# Editing a helical minibinder against thioredoxin-dependent peroxiredoxin

The starting design was a 63-residue helical minibinder, modelled with its third and fourth helices and their connecting loop against thioredoxin-dependent peroxiredoxin.

Target sequence: MTETTDTAPTRLSPGDPAPEFTLPDADGNPVALADRRGRRVIVYCYPAALTPGCTTQAVDFTAAAGDLAEAGLDIIGISPDPPAKLMTFREKEGLDITLVSDEDKSVLAAYGAFGPKKLYGKEVVGVIRSTFVIDADGRVEKAAYNVKATGHVAKLRRDLGLD

Starting binder: SLEEFLRKAANMSDEEMEKMIREAYRNPKEFGLEELLYQIDVDEEAWVNFIKDLVKDVRKKRQ

In silico complex, binder last:
Amino acid sequence: MTETTDTAPTRLSPGDPAPEFTLPDADGNPVALADRRGRRVIVYCYPAALTPGCTTQAVDFTAAAGDLAEAGLDIIGISPDPPAKLMTFREKEGLDITLVSDEDKSVLAAYGAFGPKKLYGKEVVGVIRSTFVIDADGRVEKAAYNVKATGHVAKLRRDLGLD
Amino acid sequence: SLEEFLRKAANMSDEEMEKMIREAYRNPKEFGLEELLYQIDVDEEAWVNFIKDLVKDVRKKRQ
Repeated sequence: MTETTDTAPTRLSPGDPAPEFTLPDADGNPVALADRRGRRVIVYCYPAALTPGCTTQAVDFTAAAGDLAEAGLDIIGISPDPPAKLMTFREKEGLDITLVSDEDKSVLAAYGAFGPKKLYGKEVVGVIRSTFVIDADGRVEKAAYNVKATGHVAKLRRDLGLD
Repeated sequence: SLEEFLRKAANMSDEEMEKMIREAYRNPKEFGLEELLYQIDVDEEAWVNFIKDLVKDVRKKRQ
């Protein structure tokens, strides 16, 4: 599936084709979104490994990963951290989810998860904490921007009817 | 507090300021910024740019 650039929105909406990617995981192995066809995928975008909010979210996804897998949902976390930092993150926190590295932020930007954000009345360019559910055909089922790390996985499970 | 941090940063050279800003991201408890960094939820480069912009405002008000 080829992403078209002439109609690409700043943010994704349900029904949109999910931007494709092949990104290295914590071990440096390529992870391709297209390899997940036939299963639903939670793609979540977060600013920085080893920070408290990002740790909370990753630990919560790890705790839920078994239930989500039984419901047919894979989990891929995307950040601009290099693979070595993702490896440290996984080892230190006991994570059991796929983490992939988008160092140049091109995939984050394609998902609308990198761009201007307001902080205390100032504009800053950075990662926008976002979560997407991508259906078995590679189309966006759900897109949530500016999510909070605390309580996010519990809310997502409720929204998906899995709590 | 963020206000105290900004006042200190505004009195430094740009080189010293950037070093301290990055150190505060990496060790926020030592700078009294732990709660702020938890809440604003940014990567290090976004943090650096955010603080530099605020310091610019502090320096401008001192003129």

The binder's Leu36, Ile40, Val42 and Phe50 gathered around target Leu119 and Tyr120. On helix 4, Asp53 and Asp57 formed salt bridges with target Lys122, which binder Leu54 also touched. In the binder's loop, Asp41 paired with target Arg129 and Asp43 lay against target Pro47. Binder Tyr25 and Tyr38 rested on target Thr51 and Pro52, respectively.

All structures and binding outcomes here were predicted by computer, not measured. Every edit was made to the binder and compared with the baseline, the best design up to that point.

## Step 1: p.Asp53Tyr and p.Leu54Arg

Predicted affinity decreased with p.Asp53Tyr and p.Leu54Arg, so the baseline stood. Both original residues had touched target Lys122, but the variant could not be placed reliably. Removing an acid and adding a positive charge beside that lysine may have been the cost.

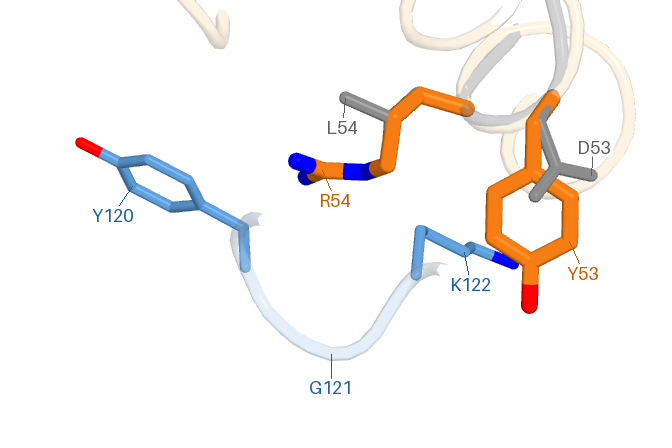
The p.Asp53Tyr and p.Leu54Arg variant laid onto the earlier pose near target Tyr120, Gly121 and Lys122, with old side chains gray, new ones orange and target residues blue. In every panel, a dashed line is a polar contact in that particular model; a bond that most other predictions lack is treated as absent in the text.

## Step 2: p.Lys8Arg and p.Tyr38Glu

Combining p.Lys8Arg with p.Tyr38Glu left predicted affinity about the same, and neither was kept. Binder position 8 made no lasting contact in either form. Glu38 still leaned on target Pro52 but lacked the tyrosine's hydrogen bond to target Thr150, suggesting that this bond mattered little.

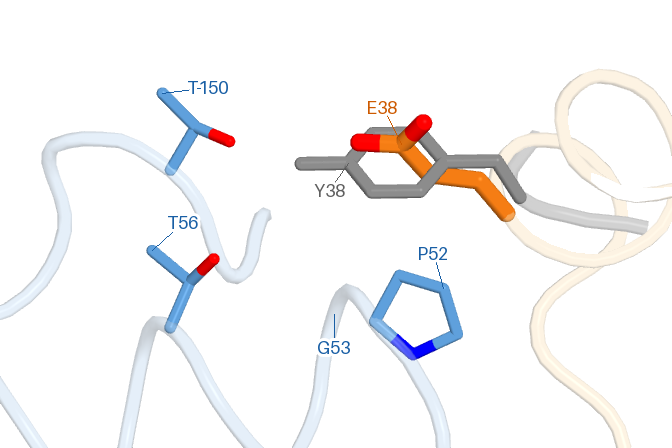
The p.Tyr38Glu edit beside target Pro52, Gly53, Thr56 and Thr150.

## Step 3: p.Asp53Glu and p.Asp57Glu

The pair p.Asp53Glu and p.Asp57Glu was computed to be roughly neutral and was set aside. Of these longer acids, Glu57 preserved its salt bridge to target Lys122, while Glu53 disengaged. One acidic partner seemed to be enough for that lysine.

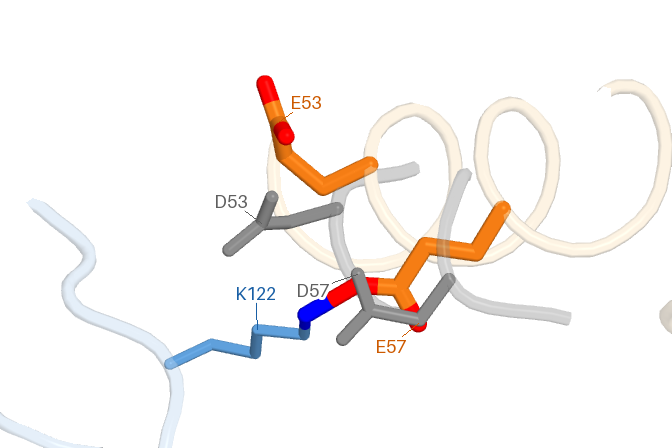
The p.Asp53Glu and p.Asp57Glu edits with target Lys122.

## Step 4: p.Asp53Met

With p.Asp53Met, predicted affinity increased, giving a new baseline. Methionine gave up the salt bridge but lay against both Lys122 and Val124 of the target. Its flexible, nonpolar chain probably suited the valine and the lysine's hydrocarbon stem. Elsewhere, binder Asp43 gained a hydrogen bond to the backbone of target Val127, and binder Phe50 lost touch with target Val124.

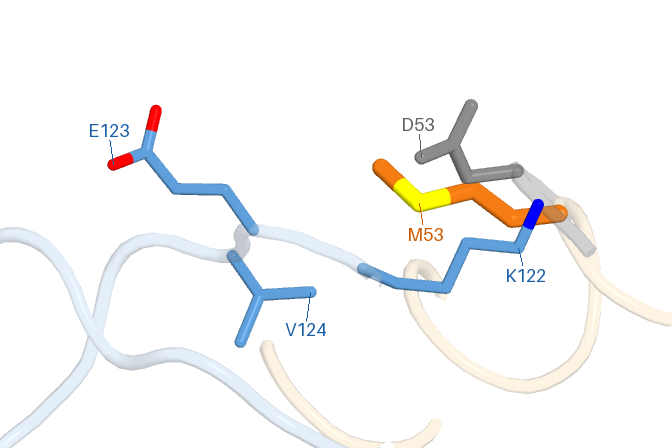
The p.Asp53Met edit near target Lys122, Glu123 and Val124.

## Step 5: p.Asp43Ile and p.Phe50Leu

Together, p.Asp43Ile and p.Phe50Leu were computed to be strongly unfavorable and were dropped. No dependable bound arrangement emerged. Isoleucine's side chain cannot replace the hydrogen bond to target Val127, and leucine offers less surface to target Leu119, Tyr120 and Lys122, so either edit could have contributed.

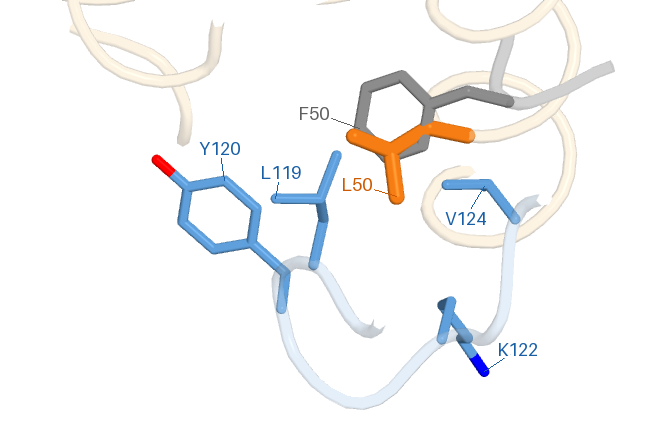
The p.Phe50Leu edit among target Leu119, Tyr120, Lys122 and Val124.

## Step 6: p.Ile40Leu and p.Ile51Ala

The edits p.Ile40Leu and p.Ile51Ala increased predicted affinity, and both were carried forward. In the baseline, Ile40 had touched only target Tyr120, whereas Leu40 also reached Leu119. Binder position 51 had no consistent contact before or after. A better fit from leucine's different branching was plausible, but the two edits were never separated.

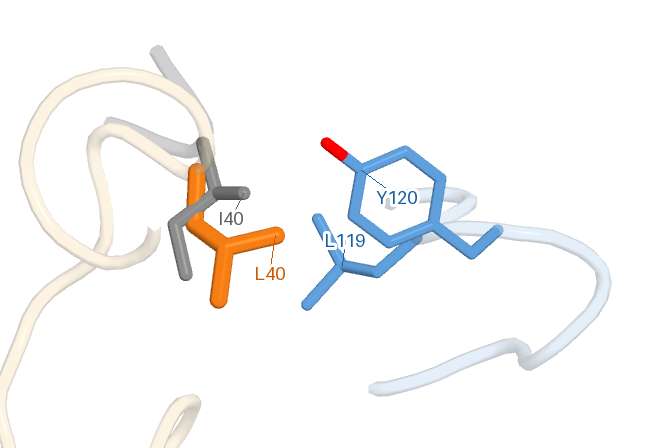
The p.Ile40Leu edit beside target Leu119 and Tyr120.

## Step 7: p.Asn49Gln

Next, p.Asn49Gln was computed to be favorable and joined the baseline. Asparagine had only grazed target Val124. Glutamine, one methylene longer, settled against it and hydrogen-bonded to the backbone of target Val125. That reach to the strand apparently outweighed binder Met53 losing contact with Val124.

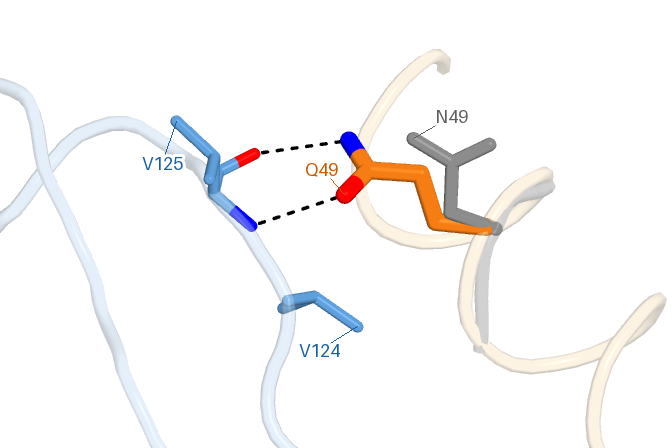
The p.Asn49Gln edit with target Val124 and Val125.

## Step 8: p.Phe50Leu and p.Met53Arg

Pairing p.Phe50Leu with p.Met53Arg decreased predicted affinity, and the baseline remained. Leu50 retained the ring's partners. Arg53 hydrogen-bonded to the backbone of target Glu123 but brought a positive charge close to target Lys122. Binder Val42 also lost target Leu119, while binder Leu36 gained target Tyr120. Repulsion may have hurt, though its share could not be isolated.

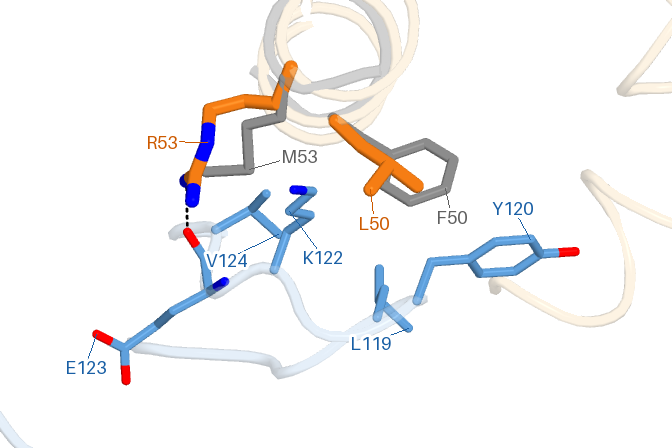
The p.Phe50Leu and p.Met53Arg edits near target Leu119, Tyr120, Lys122, Glu123 and Val124.

## Step 9: p.Phe50Leu and p.Lys56Glu

The combination of p.Phe50Leu and p.Lys56Glu was computed to be unfavorable and was discarded. Leu50 still met target Leu119, Tyr120 and Lys122, and neither residue at binder position 56 engaged the target steadily. The contacts did not explain the decline.

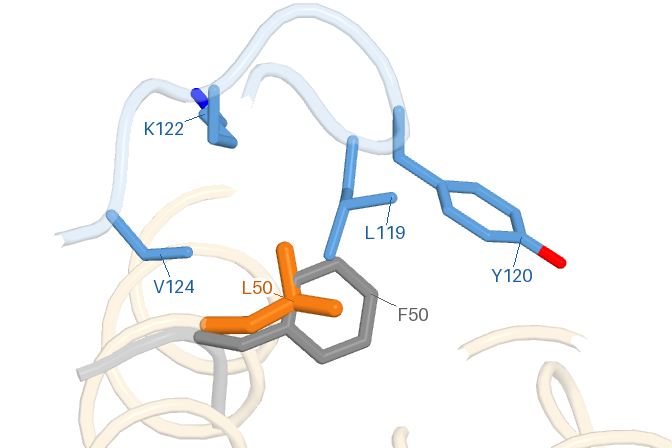
The p.Phe50Leu edit with target Leu119, Tyr120, Lys122 and Val124.

## Step 10: p.Phe50Leu

On its own, p.Phe50Leu decreased predicted affinity, so phenylalanine stayed. Leucine touched the same target residues, but binder Val42 came away from target Leu119 and binder Leu2 picked up target Tyr120. The larger, flat ring may have supported the surrounding packing better in this baseline. This edit alone could therefore have accounted for steps 8 and 9.

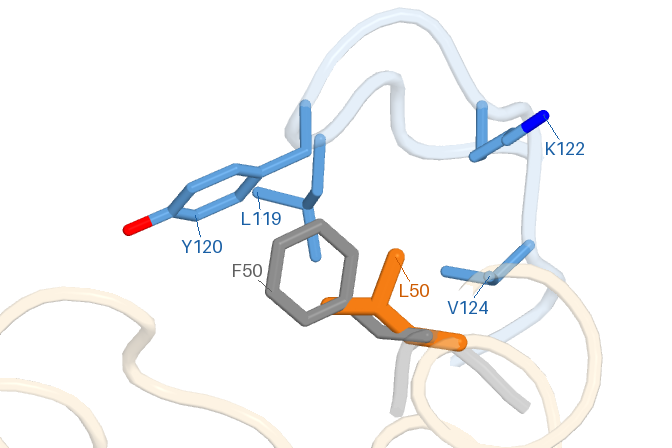
Target Leu119, Tyr120, Lys122 and Val124 around the p.Phe50Leu edit.

## Step 11: p.Tyr38Asp

Predicted affinity was essentially unchanged by p.Tyr38Asp, which was not adopted. Aspartate maintained the contact with target Pro52, and binder Asp43 added packing against target Val127. As in step 2, binder position 38 appeared not to need a ring.

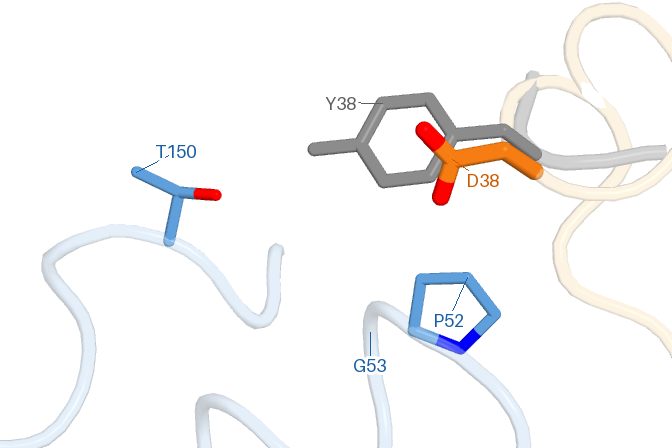
The p.Tyr38Asp edit near target Pro52, Gly53 and Thr150.

## Step 12: p.Ala46Val

The edit p.Ala46Val sharply decreased predicted affinity and was rejected. Alanine had lightly brushed target Val124, Val125 and Gly126. Valine pressed on Val124, and binder Asp43 lost its hydrogen bond to the target's Val127 backbone. The branched side chain was probably too bulky where helix met strand. A light contact can mean that there is little room to spare.

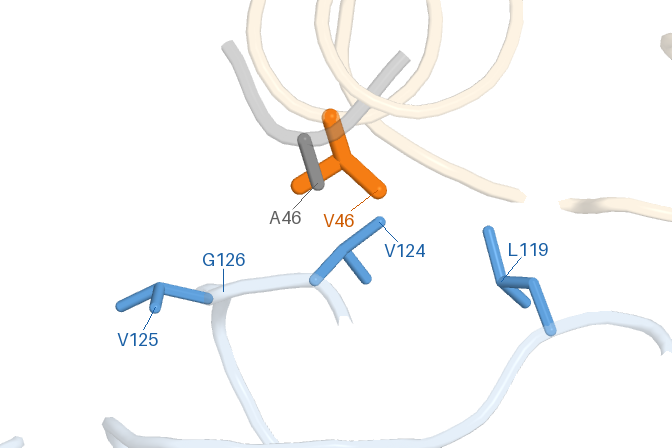
The p.Ala46Val edit facing target Leu119, Val124, Val125 and Gly126.

## Step 13: p.Asp41Val and p.Phe50Ser

Introducing p.Asp41Val with p.Phe50Ser was computed to be highly unfavorable, leaving the baseline in place. The variant's position on the target was uncertain. Valine removed the charge that had paired with target Arg129, and serine removed the ring covering target Leu119 and Tyr120. Either loss might have loosened the interface.

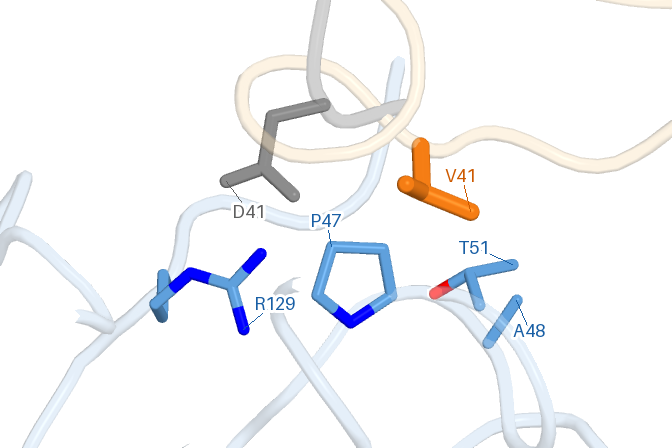
The p.Asp41Val edit near target Pro47, Ala48, Thr51 and Arg129.

## Step 14: p.Phe50Met and p.Asp57Ser

With p.Phe50Met and p.Asp57Ser, predicted affinity decreased steeply, and neither was retained. Met50 touched target Leu119 and Tyr120 but not Lys122, and Ser57 lost the salt bridge to that lysine. Since binder Asp53 had already been replaced, leaving Lys122 without an acidic partner plausibly compounded the lost packing.

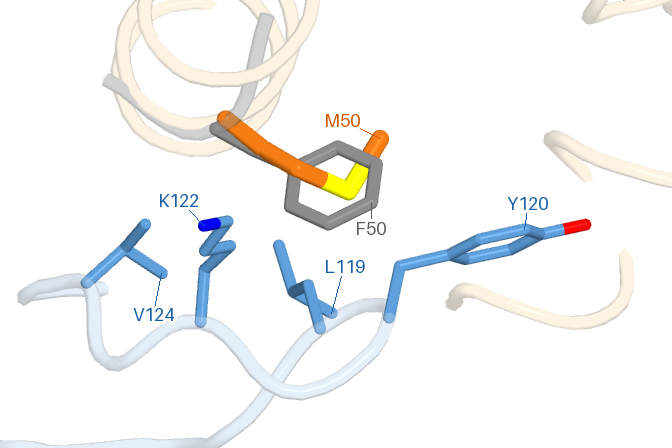
The p.Phe50Met edit among target Leu119, Tyr120, Lys122 and Val124.

## Step 15: p.Tyr25Phe and p.Arg26Glu

On helix 2, p.Tyr25Phe and p.Arg26Glu were computed to be favorable, and both entered the baseline. By then Tyr25 had only skimmed target Ala48 and Thr51, whereas Phe25 sat against Ala48. Arg26 had lacked a stable partner, but Glu26 formed a salt bridge with target Lys85. Binder Asp43 also gained packing on target Val127. The charge pairing, the nonpolar contact or both may have helped.

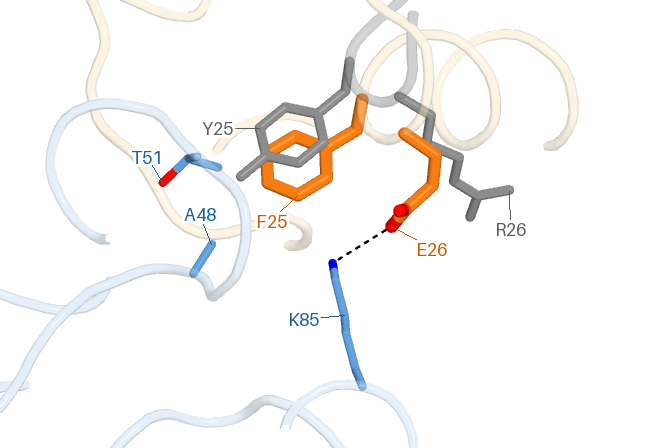
The p.Tyr25Phe and p.Arg26Glu edits with target Ala48, Thr51 and Lys85.

## Step 16: p.Tyr38Asp and p.Phe50Leu

Applying p.Tyr38Asp and p.Phe50Leu made little difference to predicted affinity, so the baseline held. Leu50 lost target Tyr120 and binder Val42 lost target Leu119. However, binder Leu2 and Leu36 now reached Tyr120, and binder Leu54 reached target Lys122. These contacts may have offset the cost that leucine had shown earlier.

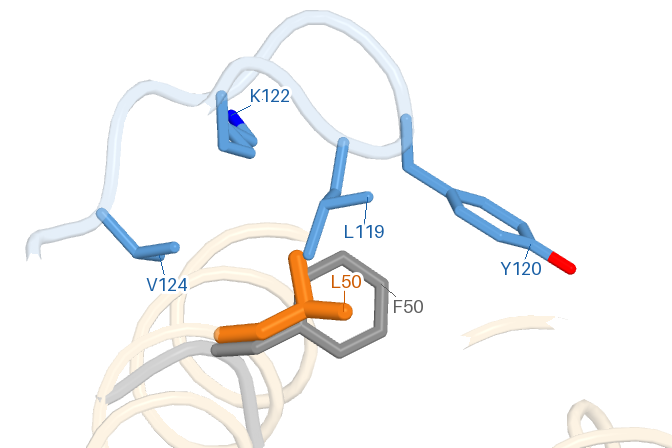
The p.Phe50Leu edit beside target Leu119, Tyr120, Lys122 and Val124.

## The resulting design

The best design came from step 15 and carried p.Tyr25Phe, p.Arg26Glu, p.Ile40Leu, p.Asn49Gln, p.Ile51Ala and p.Asp53Met. Its predicted affinity was far above that of the start, and its interface was modelled with confidence.

Final binder: SLEEFLRKAANMSDEEMEKMIREAFENPKEFGLEELLYQLDVDEEAWVQFAKMLVKDVRKKRQ

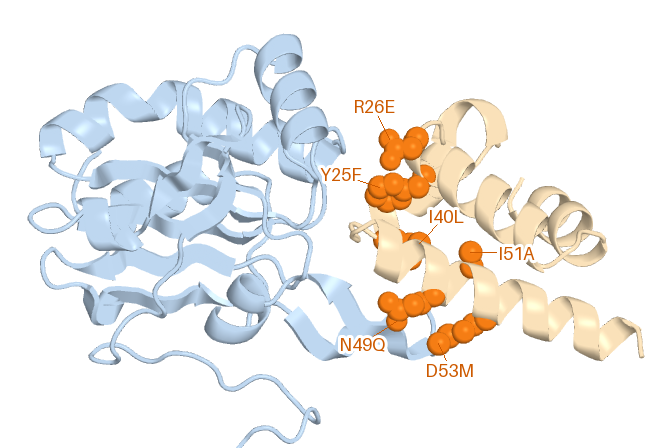
The whole final complex, with the target pale blue, the binder pale orange and side chains that differ from the start as orange spheres.

## What this target wants from a binder

The predictions favored nonpolar cover for target Leu119, Tyr120, Val124 and the stem of Lys122, supplied by binder Leu40, Val42, Phe50 and Met53. Around that patch, they favored acids at binder positions 26, 41 and 57, facing target Lys85, Arg129 and Lys122, although none was tested alone. Binder Gln49 and Asp43 provided hydrogen bonds to the target backbone at Val125 and Val127, and binder Phe25 covered target Ala48. Binder position 38 was permissive, accepting tyrosine or either acid.

The clearest thing to avoid was added bulk at binder position 46, where alanine fared far better than valine. Replacing binder Phe50 never helped and usually lowered predicted affinity. Paired edits also argued, less directly, against removing the binder's acids at 41, 43 or 57, and against placing positive charge beside target Lys122.